User: How can a small helical protein grip a surface that mixes acidic side chains with greasy ones? The target is a death domain-containing protein from Paraburkholderia phenazinium, and the binder has 70 residues.

Target: MISRLSERENALEHINAICLRLFDIWCQRRSTTALTYLLHCWPLMDSRPATVRRLHKTLSELRRTHLETIDAETEQALFELADWTDEILQDAPLPDRSLPMANRELVHAISG

Starting binder: NLPGLSEEETKAVYRVLIPITELEIEILQAEIEELEKEGSEQAQRGVRLAKMVIKVDRYDLGVMSEVVNN

Modelled complex:
Amino acid sequence: MISRLSERENALEHINAICLRLFDIWCQRRSTTALTYLLHCWPLMDSRPATVRRLHKTLSELRRTHLETIDAETEQALFELADWTDEILQDAPLPDRSLPMANRELVHAISG
Amino acid sequence: NLPGLSEEETKAVYRVLIPITELEIEILQAEIEELEKEGSEQAQRGVRLAKMVIKVDRYDLGVMSEVVNN
């Protein structure tokens, strides 16, 4: 049977492509807040559960705190993301301890 | 401004990061050329990923350049 690693690599590529769609949409709208969140966790360089969970947590926080950045088009992309992240995470259950979120905001934080 | 830094300190950091980011783009572009010569499916995946990283780097350059020049 073919390794589940190649299925994770395929899912990873889809996740990165959907995030590229979001990037292009938010650039066109000049949604700098949404871009700051996205660039905290994208592109994904591997399919480790911690990497994928960081994407999920970051975009969930964006949705929770900045709902104005989300419309039907971006909602559809986020729904597709959830499907692909579930594909990766179903094979690697979360340990009892939560991993801390990596802080990339320093490079992308533009405070005025 | 970066957290805990003044406007001028932020500009000083960005002036350092800009050429580092430009060098990263050049390195990734060279990597893309080598991967395109290889032509395998895995190499093609690497090309697509490197192009995405370059897009992010160019966005970051735009942000940093605007802060430094204004």
């Amino acid at each position: 049977m073919i390794s589940r690693l190649s299925e994770r690599e395929n899912a990873l590529e889809h996740i990165n492509a959907i995030c590229l769609r979001l990037f292009d949409i938010w650039c066109q709208r000049r949604s700098t807040t949404a871009l700051t969140y996205l660039l905290h966790c994208w592109p994904l360089m591997d399919s480790r559960p911690a990497t994928v969970r960081r994407l999920h947590k970051t975009l969930s926080e964006l949705r929770r705190t900045h709902l104005e950045t989300i419309d039907a088009e971006t909602e559809q992309a986020l729904f597709e993301l959830a499907d692909w992240t579930d594909e990766i995470l179903q094979d690697a259950p979360l340990p009892d301890r939560s991993l801390p979120m990596a802080n990339r905001e320093l490079v992308h934080a533009i405070s005025g | 401004n970066l957290p805990g830094l003044s406007e001028e300190e932020t500009k000083a950091v960005y002036r350092v990061l800009i050429p580092i980011t430009e060098l990263e783009i050049e390195i990734l572009q060279a990597e893309i050329e080598e991967l395109e010569k290889e032509g395998s499916e895995q190499a093609q995946r690497g090309v697509r990923l490197a192009k995405m990283v370059i897009k992010v780097d160019r966005y970051d350059l735009g942000v940093m350049s605007e802060v430094v020049n204004n």

Advisor: Burying nonpolar groups is generally favorable, while burying unpaired charges is costly. All structures and outcomes here are computed, not measured.

User: In the first round, is E24L predicted to be enhancing, neutral or detrimental?

Advisor: Strongly enhancing, so it enters the parent sequence. Neither Glu24 nor Leu24, in binder helix 1, steadily touches the target. The pose shifts and binder Asp60 loses its hydrogen bond to target His108, but the contacts leave the gain unexplained.

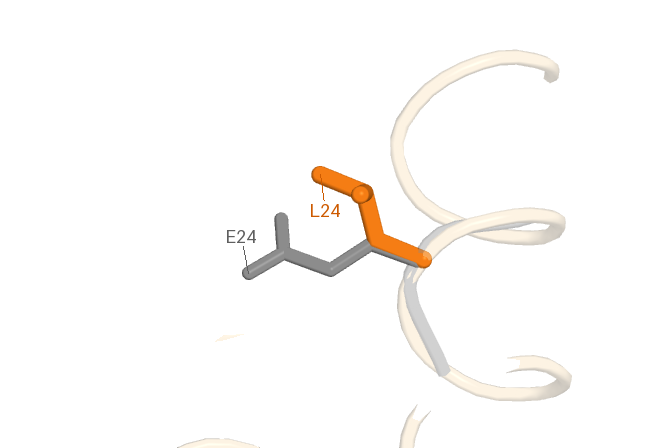
E24L, with the old binder overlaid on the new pose: old side chain gray, new orange, and target residues, blue elsewhere, too distant to draw. These views use one predicted model apiece and draw its polar contacts as dashes; some don't hold up in repeat predictions, and the text doesn't count them.

User: Can D60L be regarded as beneficial?

Advisor: Yes, it is predicted to help, and it is kept. In helix 2, Asp60 only grazes target Leu39. The pose shifts again, and Leu60 rests against target Val107 and Ile110, nonpolar neighbors that probably suit leucine better than a carboxylate.

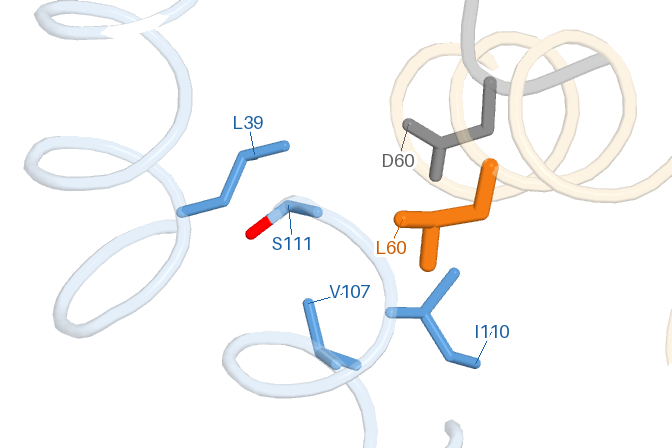
D60L with target Leu39, Val107, Ile110 and Ser111.

User: Which label fits K55E: beneficial, detrimental or neutral?

Advisor: Severely detrimental, by prediction. Lys55, in helix 2, lies against target Leu20 and Phe23 and forms a salt bridge with Asp24. Glutamate would plausibly repel that acid, though the variant has no reliable pose to inspect.

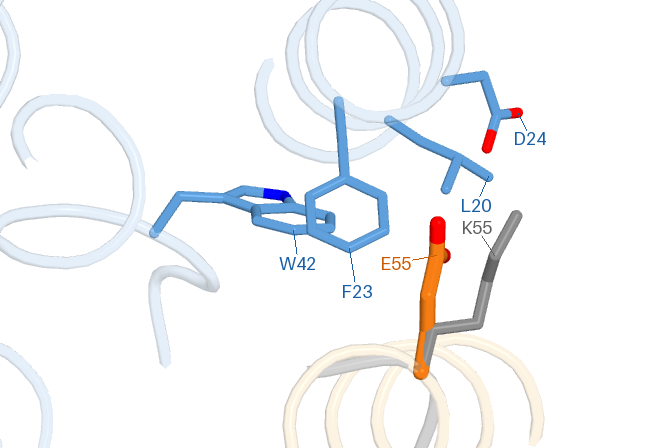
K55E overlaid on the earlier pose, with target Leu20, Phe23, Asp24 and Trp42.

User: Does L2I undermine the parent sequence?

Advisor: No, predicted binding keeps pace, and Leu2 stays. This loop residue packs against target Ala109, which isoleucine merely brushes. New contacts with target Ile110 and Gly112 may offset that and a lost contact with Leu20.

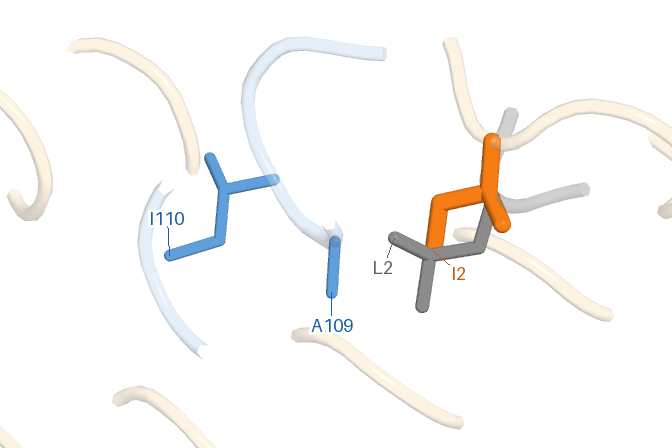
L2I with target Ala109 and Ile110.

User: Does the G46L variant bind less well?

Advisor: Yes, less well in the prediction. Gly46, in helix 2, just reaches target Leu99, while leucine finds no lasting partner. The added bulk may fit poorly.

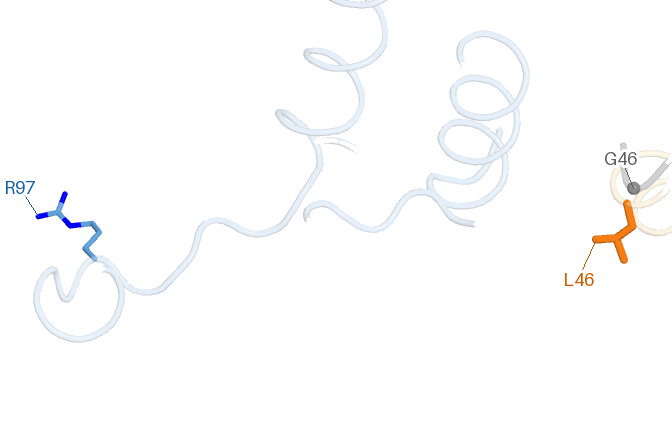
G46L with target Arg97.

User: Does R48Y gain or lose affinity?

Advisor: It loses a great deal of predicted affinity. Arg48, in helix 2, forms a salt bridge with target Glu13; tyrosine rests on Ala17 instead. Losing the charge pair probably matters, even though binder Arg45 gains one with target Glu9.

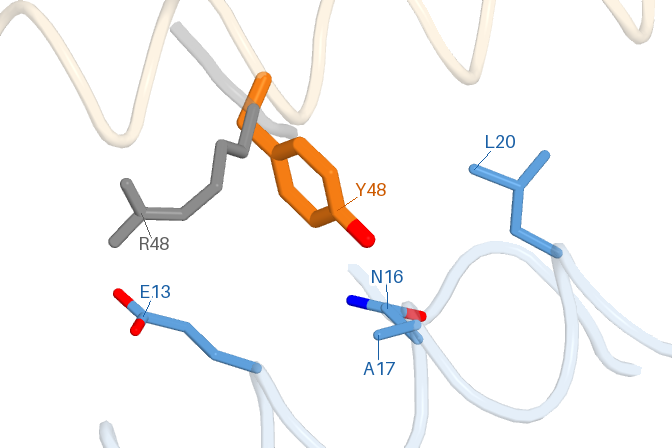
R48Y with target Glu13, Asn16, Ala17 and Leu20.

User: How would you classify Y14M?

Advisor: Neutral in the model, and not adopted. Tyr14, in helix 1, skims target Ala109 and Ile110, and methionine makes no steady contact. The ring seems to contribute little.

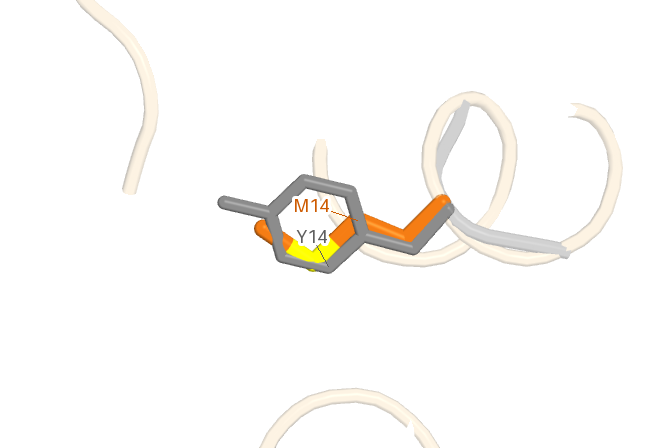
Y14M, with the old binder overlaid on the new pose and no target residue near enough to draw.

User: Is Q42N beneficial?

Advisor: No, it is predicted to be inconsequential, so Gln42 stays in helix 2. Glutamine hardly meets target Arg97, whereas asparagine hydrogen-bonds to it through both backbone and side chain. Exposed bonds like these may simply replace bonds to water.

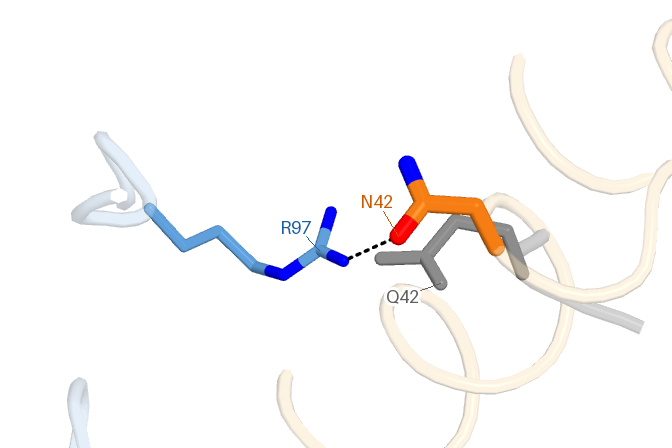
Q42N with target Arg97.

User: What label does K55P earn?

Advisor: Highly detrimental in the prediction, with no trustworthy pose. Like glutamate, proline removes the lysine that pairs with target Asp24 and covers Leu20 and Phe23. It may also distort helix 2.

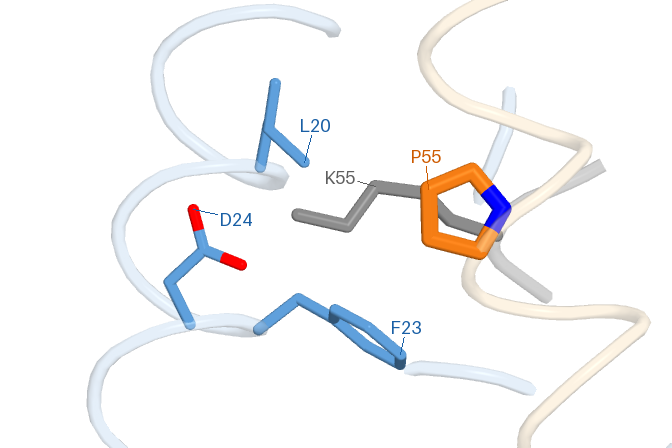
K55P overlaid on the earlier pose, with target Leu20, Phe23 and Asp24.

User: Does L49N undermine what the parent sequence does well?

Advisor: Yes, predicted binding weakens. Leu49, in helix 2, packs against target Met45 and Leu99. Asparagine holds neither, probably because it is too polar for these partners, and contacts with target Leu20 and Phe23 also thin out.

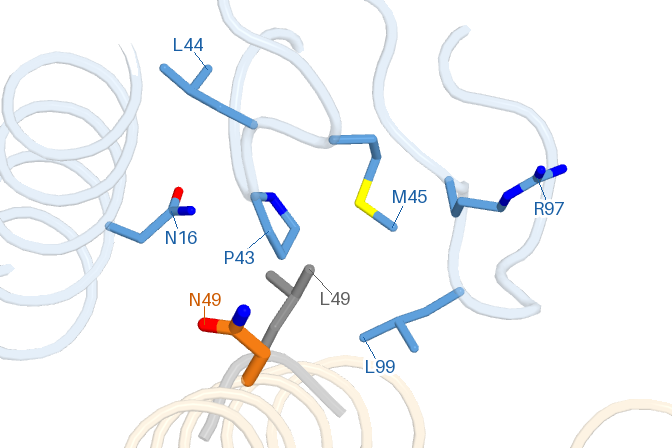
L49N with nearby target residues, including Pro43, Met45 and Leu99.

User: Does the L28Y variant bind less well than the parent sequence?

Advisor: Yes, it is expected to. Leu28, in helix 1, sits against target Pro100. Tyrosine loses that contact, perhaps through its bulk, and binder Met52 slips off target Leu20.

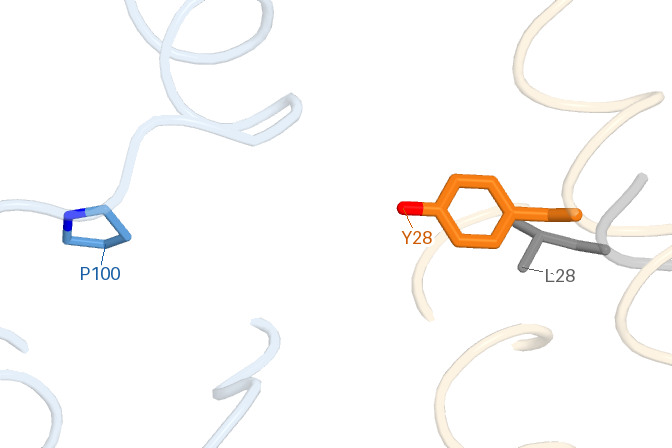
L28Y with target Pro100.

User: Do M52I and D57Y together gain or lose affinity?

Advisor: They gain predicted affinity, and both helix 2 mutations join the parent sequence. Ile52 keeps methionine's contacts with target Asn16 and Trp42 but trades Leu20 for Pro43. Neither Asp57 nor Tyr57 steadily touches the target. Because they arrive together, neither can take the credit.

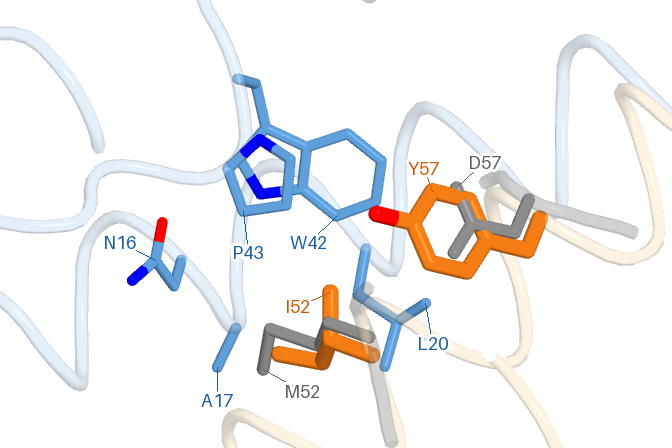
M52I and D57Y with target Asn16, Ala17, Leu20, Trp42 and Pro43.

User: Is R45Y enhancing, neutral or detrimental?

Advisor: Detrimental, as modelled. Arg45, in helix 2, hydrogen-bonds to target Asn10 and the Glu9 backbone and forms a salt bridge with Glu13. Tyrosine only packs against Leu5 and Glu13, apparently a poor substitute for that polar network.

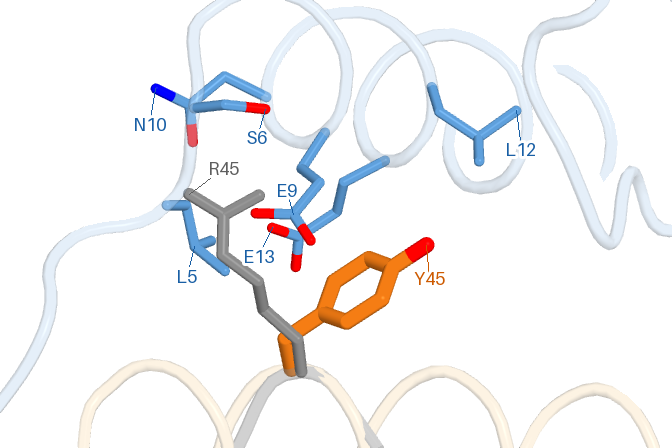
R45Y with nearby target residues, including Leu5, Glu9, Asn10 and Glu13.

User: Can L49Y with Y59M be considered beneficial?

Advisor: No, the pair is predicted to be very detrimental. Tyr49 keeps target Met45 and adds Pro43. Further along helix 2, Tyr59 spans target Phe23, Cys27, Leu35 and Leu39, while methionine retains only Phe23. That lost packing is a likely cause, but the two effects cannot be separated.

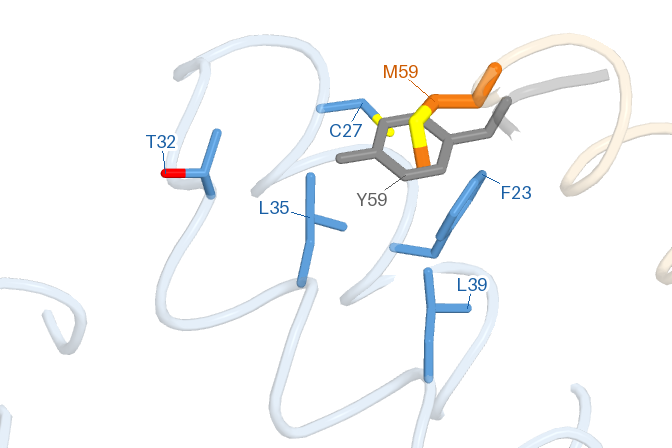
Y59M with target Phe23, Cys27, Thr32, Leu35 and Leu39.

User: And which label fits Y59Q?

Advisor: Strongly detrimental, by prediction. Glutamine reaches target Phe23 and Cys27 but neither Leu35 nor Leu39. Methionine also misses both leucines, which suggests that this patch needs a broad ring to cover it.

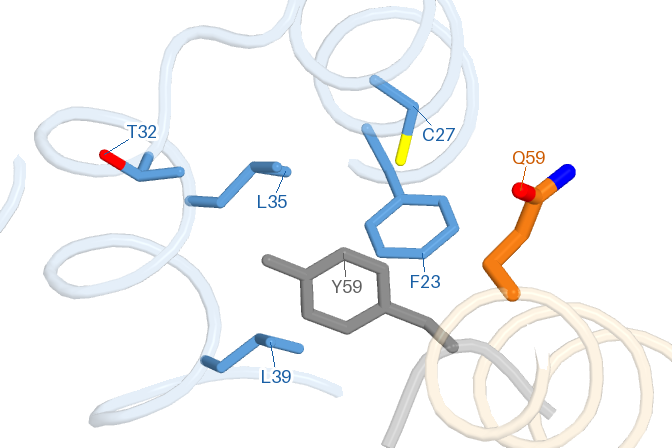
Y59Q with target Phe23, Cys27, Thr32, Leu35 and Leu39.

User: Does R48Y undermine the current parent sequence?

Advisor: Yes, predicted binding falls, though less steeply than before. Tyrosine again swaps the salt bridge with target Glu13 for packing on Ala17, and binder Arg45 loses its hydrogen bond to target Asn10. Both rounds point to a need for positive charge here.

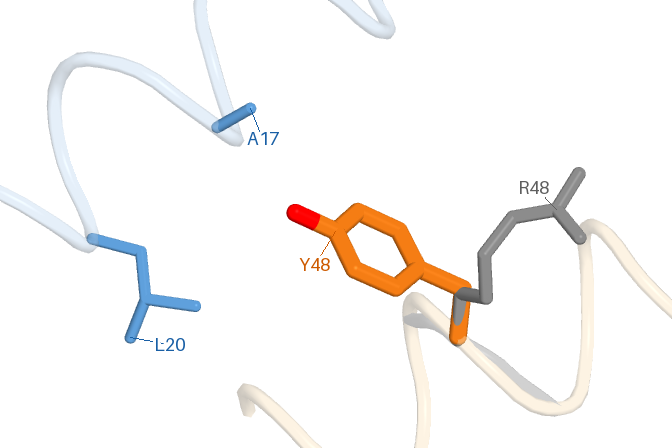
R48Y, with the old binder overlaid on the new pose, near target Ala17 and Leu20.

User: Which design comes out best?

Advisor: The one carrying E24L, D60L, M52I and D57Y. It has a confidently modelled interface and is predicted to bind far better than the start.

Final binder: NLPGLSEEETKAVYRVLIPITELLIEILQAEIEELEKEGSEQAQRGVRLAKIVIKVYRYLLGVMSEVVNN

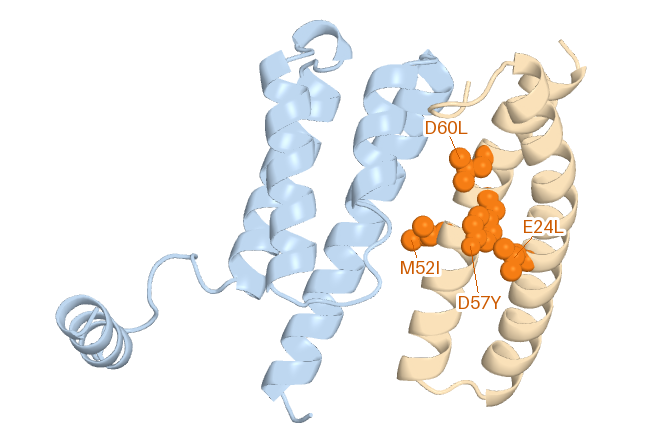
The final complex, with the target pale blue, the binder pale orange and the mutated side chains as orange spheres.

User: So what does this target want from a binder?

Advisor: The predictions favor one face of helix 2 that matches charge with charge and grease with grease. Binder Arg45 and Arg48 meet target Glu13, and Lys55 pairs with target Asp24 while lying across Leu20 and Phe23. Nonpolar Leu49, Ile52 and Val56 cover target Met45, Trp42, Pro43 and Leu39, and the ring of Tyr59 spans target Phe23, Cys27, Leu35 and Leu39.

They also favor leucine over the acids at binder positions 24 and 60, although neither is among the final interface's main contacts. They disfavor tyrosine at 28, 45 or 48, leucine at 46, asparagine at 49, glutamate or proline at 55, and giving up the ring at 59.